Engineer: What is the target?

Analyst: Osmotically-inducible protein Y from Pseudoxanthomonas helianthi, possibly just one domain. The site is a mostly helical surface with an adjoining loop.

Engineer: The target sequence is MPQKDSEQPLDDSMITTKVKAEMLAAKDVPGTKIEVKTVNGVVSLTGDVRSQAEADRAAEVARKVKGVANVDASGLKVVPDAGEMPKK
The starting nanobody is QVQLVESGGGLVQAGDSLRLSCAASGRNVIFAFLGWFRQAPGKERERVASISDLFDRIDYADSVKGRFTISRDNAKRTLYLQMNTLKPEDTAVYYCAALDEDGELYWGQGTQVTVSS

Modelled complex:
Amino acid sequence: MPQKDSEQPLDDSMITTKVKAEMLAAKDVPGTKIEVKTVNGVVSLTGDVRSQAEADRAAEVARKVKGVANVDASGLKVVPDAGEMPKK
Amino acid sequence: QVQLVESGGGLVQAGDSLRLSCAASGRNVIFAFLGWFRQAPGKERERVASISDLFDRIDYADSVKGRFTISRDNAKRTLYLQMNTLKPEDTAVYYCAALDEDGELYWGQGTQVTVSS
């Protein structure tokens, strides 16, 4: 869910889906453990990663998706050797 | 209400081939991303191969390039993974995953692939 009301909810939903797809496809990004939300083109990433390098990679992947105005990766938490179970 | 069911796993010897299937049932939704993931004991789940309709792109993990081929049959709502030249390090539970256009991610229950020397 967006943190604030979106002026472009359909575009934001498509951006979210595109970013999610890229997270799942990306090398060395734990895409199954990262949640994605988009409000007015600003993508927020939350979840567990194993290193700052993984967090930086995830933000870079998100930033390259068309329609993304900015990426807020502050919700990514570095948890070395995080659990093996998929989210949800 | 989408269900994914994997099949085709088993015990094989190194060098053998297997073909995995993932059948979708339930609500007839369009998938924006389809993928195969695998998880070996004590390891995190990793992406093996994926099809992204959003980017018209197929991706493979470096460890399986040239040996595995992902494909699908939209009429049958089935995703496939052809695994050739299997190695012991391919041993894992294989899961299919599907992302719909609303961003909802679905997982199958998995099928075991065991490759002995």
Both are numbered sequentially. What are we comparing?

Analyst: Each candidate against the parent, the best design so far. Structures and binding changes are all computed by a prediction model, not measured.

Engineer: What does F33V do? Binder F33, in CDR1, rests against target A21, L24 and A25.

Analyst: Predicted affinity falls sharply. Valine only grazes A21, and is probably too short to cover this hydrophobic patch.

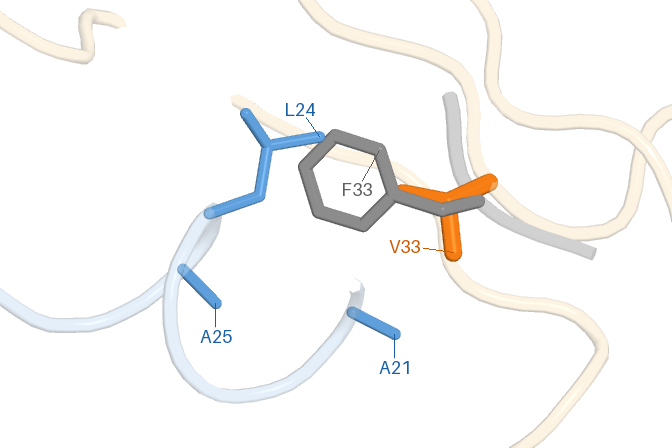
F33V beside target A21, L24 and A25, with the old side chain gray, the new orange and target residues blue. Here and below, any dashes link polar atoms that lie close in one sampled model; the text goes by what most predictions agree on, which may be fewer bonds.

Engineer: And F33H+F55A? Binder F55, in CDR2, lies against target K18 and E22.

Analyst: That is far less likely to bind, by the model, which finds no reliable pose. Histidine may be too polar for the patch, though both substitutions could contribute.

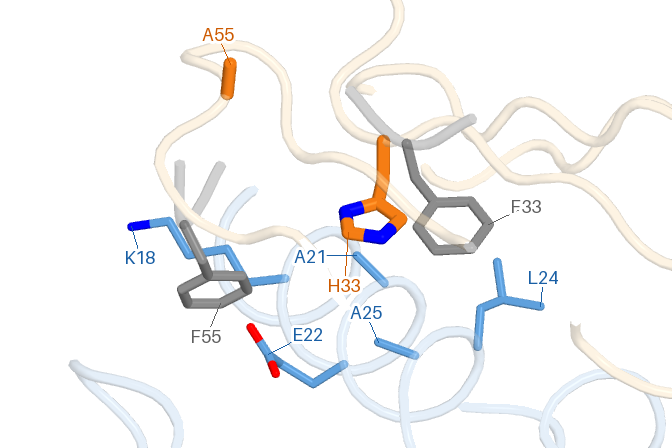
F33H+F55A with target K18, A21, E22, L24 and A25.

Engineer: F33L+G103R? In CDR3, the G103 backbone hydrogen-bonds to target T17 and K20.

Analyst: It comes out far behind in the prediction, with its placement uncertain. Leucine lacks the flat ring, and arginine may crowd a close backbone approach.

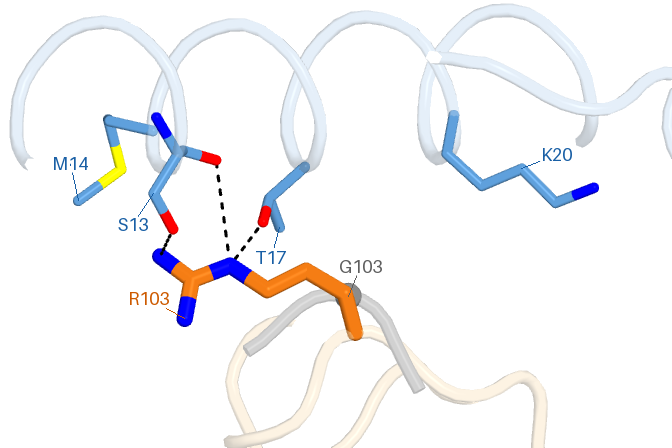
G103R with target S13, M14, T17 and K20.

Engineer: What about F33L+F55Y, replacing both phenylalanines that touch the helix?

Analyst: The modelled interaction gets much weaker, and no dependable pose emerges. Tyrosine adds only a hydroxyl, so I suspect F33L, but it is not isolated.

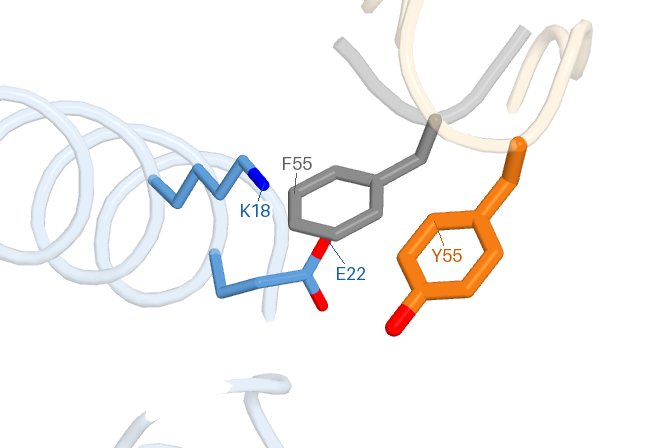
F55Y near target K18 and E22, with the variant laid onto the parent's pose.

Engineer: F55M alone, changing the contact with target K18 and E22?

Analyst: It is predicted to be harmless, without clear gain, so the parent stays. Methionine touches A21 and E22, and binder E44 reaches target R50. A ring seems unnecessary at 55.

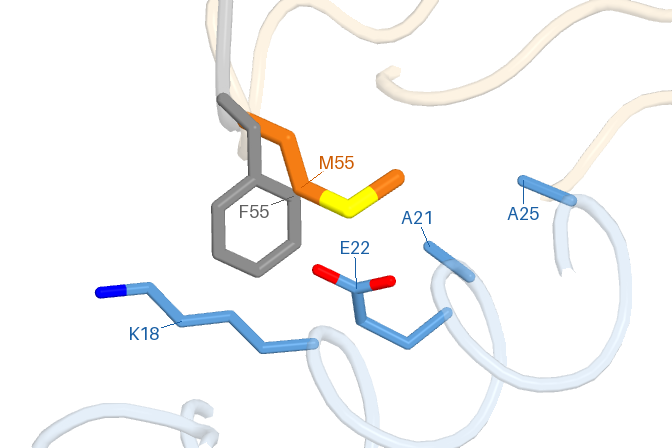
F55M with target K18, A21, E22 and A25.

Engineer: F33D, on the target's A21, L24 and A25 patch?

Analyst: The model rates it much less likely to bind and cannot place it confidently. Burying a carboxylate against nonpolar groups is probably costly.

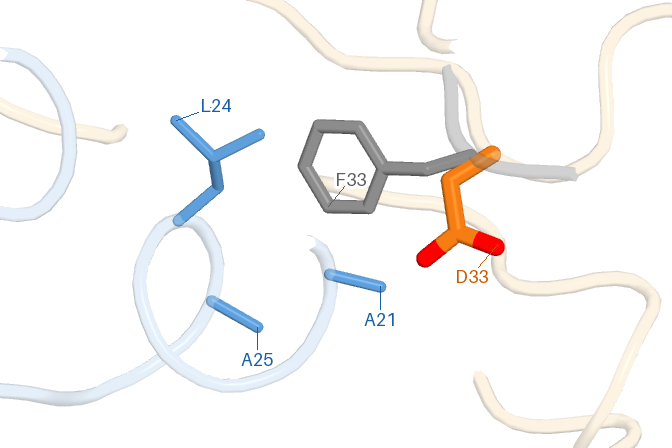
F33D near target A21, L24 and A25, with the variant laid onto the parent's pose.

Engineer: F55A+D102N? That removes the ring beside target K18 and E22, while CDR3's D102 only skims T17.

Analyst: Predicted affinity is about unchanged, and the parent stays. A55 has no lasting contact, N102 still skims T17, and binder L99 gains target L24. This points to F33H as the earlier problem in F33H+F55A.

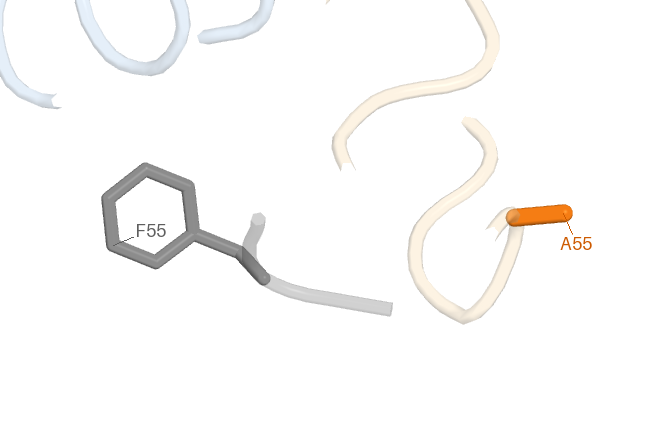
F55A, with the parent laid onto the new pose and no target residue close enough to draw.

Engineer: F33G+R57E? Besides the F33 patch, this involves CDR2's R57, salt-bridged to target E22.

Analyst: The pair is predicted to be very harmful. The pose shifts, glycine hardly meets the patch, and E57 loses the bridge. Binder S50 and S52 gain hydrogen bonds, but L54 and F55 lose packing. Missing bulk and charge repulsion could both matter.

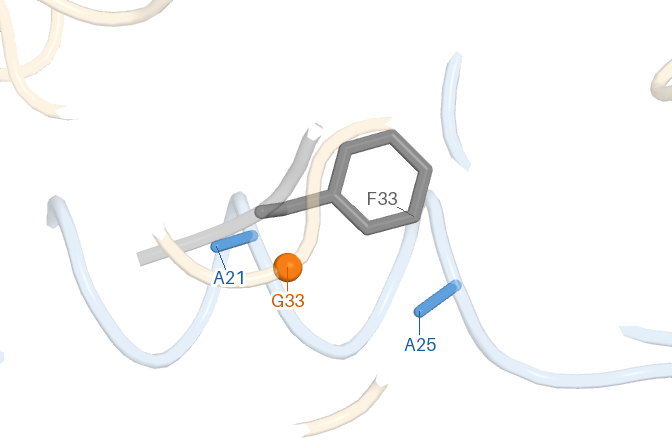
F33G near target A21 and A25, with the parent laid onto the new pose.

Engineer: L54Y+E101D? CDR2's L54 touches target T17 and K18, and the backbone of CDR3's E101 hydrogen-bonds to T17.

Analyst: This comes out ahead in the prediction and becomes the parent. Y54 has no stable contact, D101 only brushes T17, and binder F55 loses K18. The contacts do not explain the gain.

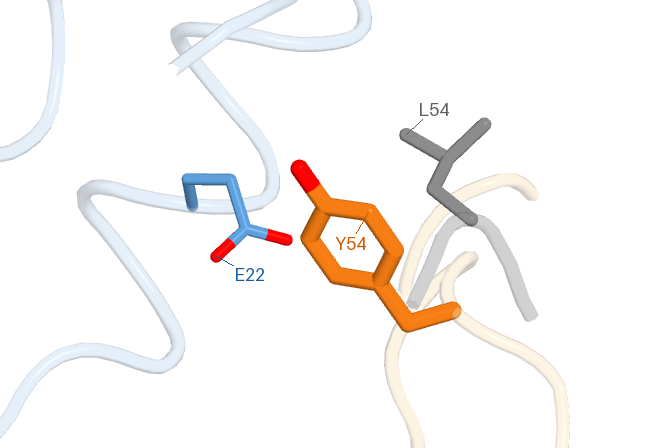
L54Y near target E22, with the previous parent laid onto the new pose.

Engineer: L99F? Binder L99, in CDR3, sits against target T17, K20 and A21.

Analyst: Predicted affinity falls. Phenylalanine adds L24 and binder Y54 reaches A21, but F33 loses target A25, F37 loses T32, and G103 loses its bond to T17. The larger ring may displace its neighbours.

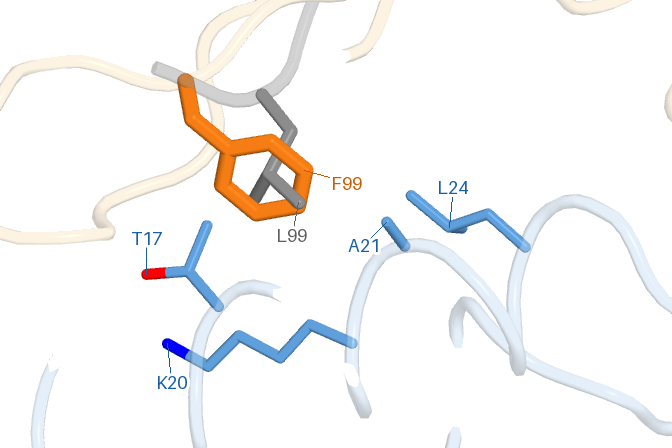
L99F with target T17, K20, A21 and L24.

Engineer: R57K+L99Q, altering the bridge to target E22 and that same leucine contact?

Analyst: It lands far behind in the prediction, without a trustworthy pose. Lysine keeps the charge but changes the geometry, and glutamine brings polarity to a packed position. Either could be responsible.

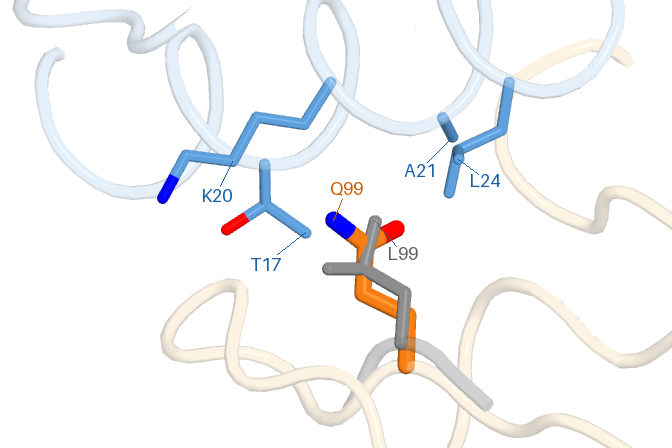
L99Q with target T17, K20, A21 and L24.

Engineer: F33K, where the ring covers target A21, L24 and A25?

Analyst: Binding becomes far less likely, by the model, and the pose is unresolved. The patch appears to suit a positive charge no better than a negative one.

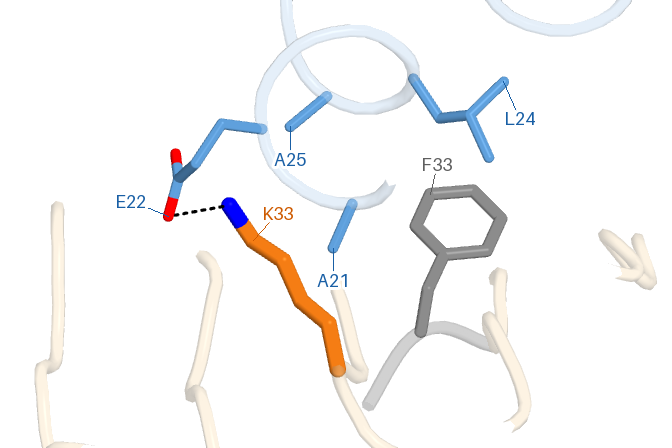
F33K with target A21, E22, L24 and A25.

Engineer: F33M+D59I? Alongside that ring, it replaces CDR2's D59, which just grazes target A25.

Analyst: Predicted affinity drops steeply. Methionine keeps only L24, although I59 meets A25, binder F37 gains L24 and Y54 gains T17. A flexible hydrophobic chain may not replace the ring, but D59I could share the blame.

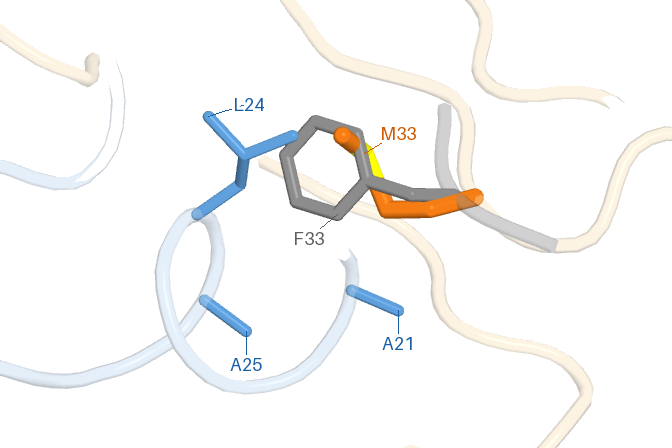
F33M with target A21, L24 and A25.

Engineer: F55S+G103A? Binder F55 now has no consistent contact, and G103 bonds through its backbone to target T17 and K20.

Analyst: The modelled interaction gets stronger, making this the parent. S55 stays free, and A103 trades those bonds for packing against T17. Binder L99 gains L24, and D101's backbone bonds to T17. A methyl may seat CDR3 better, or shedding an idle ring may help.

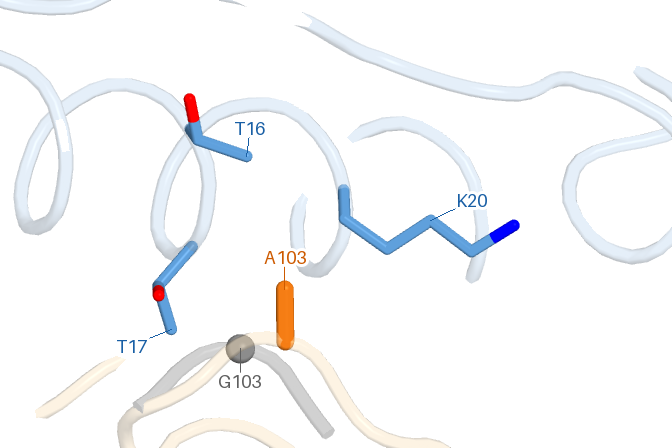
G103A with target T16, T17 and K20.

Engineer: S52L? Binder S52, in CDR2, lightly touches target A21, E22 and A25.

Analyst: It is predicted to be helpful and is carried forward. Leucine nestles against A21 and A25, plausibly filling space above their small side chains. Binder Y54 now contacts A21 and hydrogen-bonds to E22, and E44 forms a salt bridge with target R50.

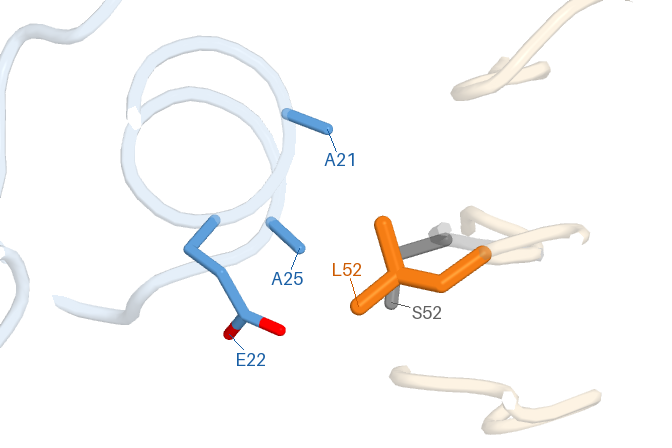
S52L with target A21, E22 and A25.

Engineer: D59Y+L105R? Binder D59 skims target A25, and CDR3's L105 leans on L24.

Analyst: The modelled interaction weakens greatly. Y59 meets A25, R105 touches L24 and T32, and A103's backbone bonds to K20, but Y54 loses A21. Charge beside the hydrophobic L24, or bulk at 59, may outweigh the added contacts.

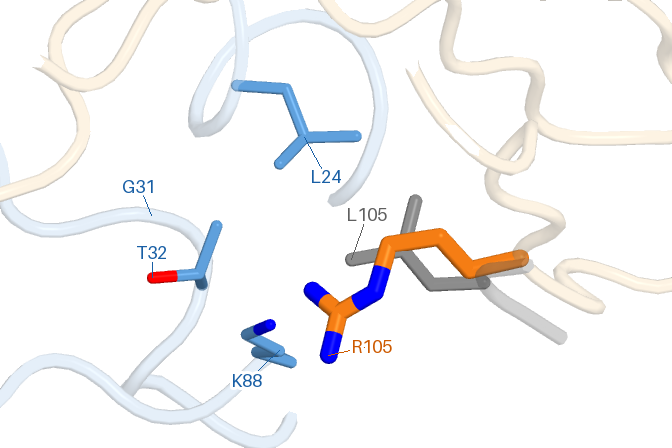
L105R with target L24, G31, T32 and K88.

Engineer: D59H+A103P? Binder D59 is at the edge of target A25, and A103 is against T17.

Analyst: That comes out behind in the prediction. H59 contacts A25 and P103 spans T16 and T17, but D101 loses its backbone bond to T17. Proline may constrain the loop, though histidine's part is unknown.

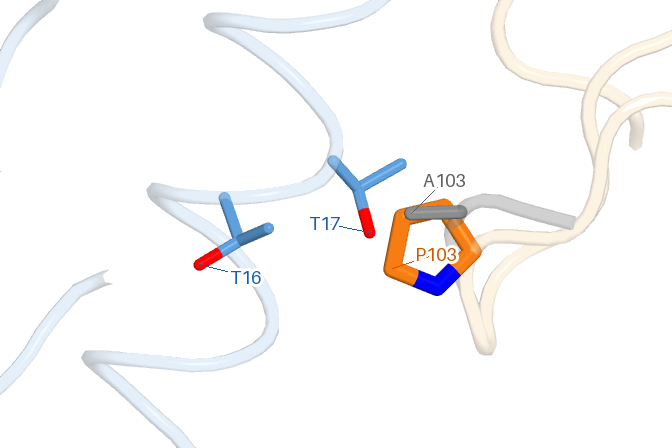
A103P with target T16 and T17.

Engineer: S50R? The binder's S50, in CDR2, makes only glancing contact with target A25.

Analyst: It is predicted to be strongly harmful. The arginine presses on A25 and hydrogen-bonds to its backbone. Binder R47 trades A25 packing for a bond to the A26 backbone, and Y54 loses A21. The space probably suits a smaller residue.

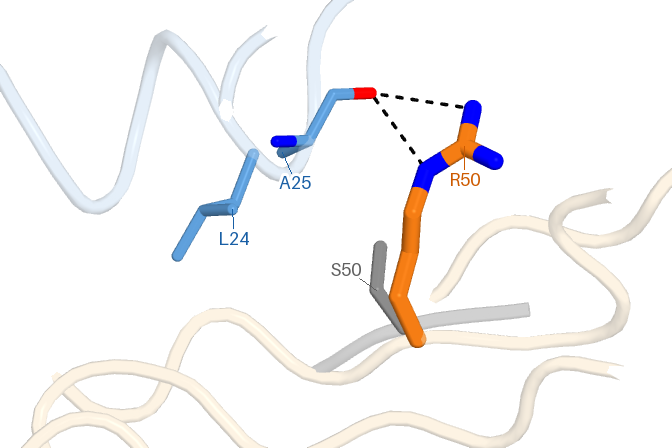
Binder S50R with target L24 and A25.

Engineer: D102G? Binder D102 brushes target S13 and T17.

Analyst: Predicted affinity holds roughly level, so the parent stays. Glycine still brushes T17, suggesting the side chain contributes little.

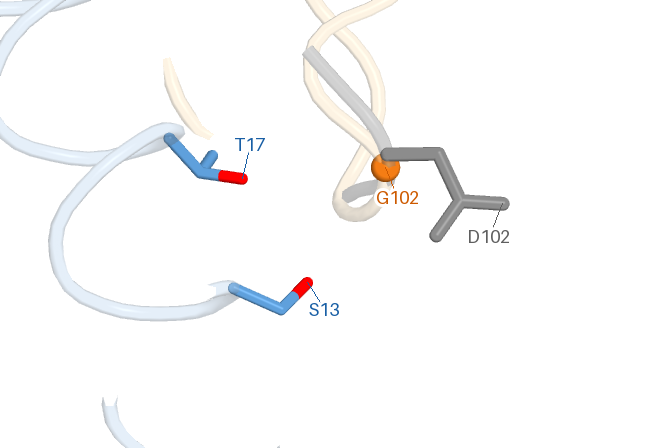
D102G with target S13 and T17.

Engineer: Which design is best overall?

Analyst: The one carrying S52L+L54Y+F55S+E101D+G103A. It is far ahead of the start in the prediction, with a confidently modelled interface.
Its sequence is QVQLVESGGGLVQAGDSLRLSCAASGRNVIFAFLGWFRQAPGKERERVASILDYSDRIDYADSVKGRFTISRDNAKRTLYLQMNTLKPEDTAVYYCAALDDDAELYWGQGTQVTVSS

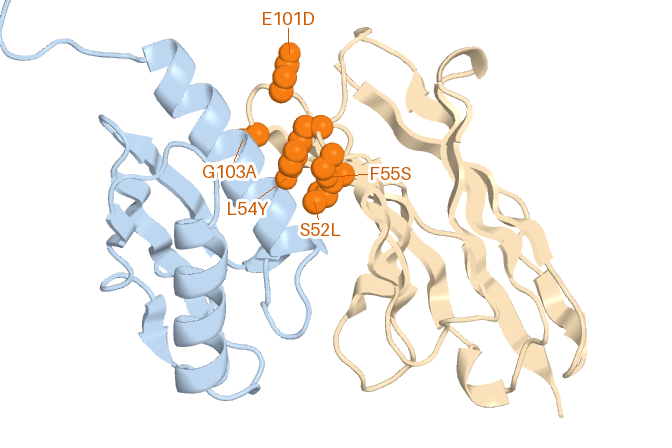
The final complex, target pale blue and binder pale orange, with side chains that differ from the start as orange spheres.

Engineer: What does this target want from a binder?

Analyst: The predictions favor hydrophobic cover over target A21, L24 and A25: phenylalanine at binder 33, with leucines at 52, 99 and 105. Every candidate replacing F33 falls far behind in the model. Near target T17, the favored design has a small A103 and a backbone hydrogen bond from D101.

Polar contacts surround that core. Binder Y54 and R57 engage target E22, E44 pairs with target K33 and R50, and D62 with K27, while framework F37 and W107 rest against T32. The framework's role is untested, and binder positions 55 and 102 appear tolerant.

The predictions argue against shrinking or charging position 33, a ring at 99, or arginine at binder 50. Less certainly, since they come in pairs, they disfavor replacing R57, D59 or L105, or putting arginine or proline at 103. Extra contacts often accompany weaker predicted binding when existing ones are lost.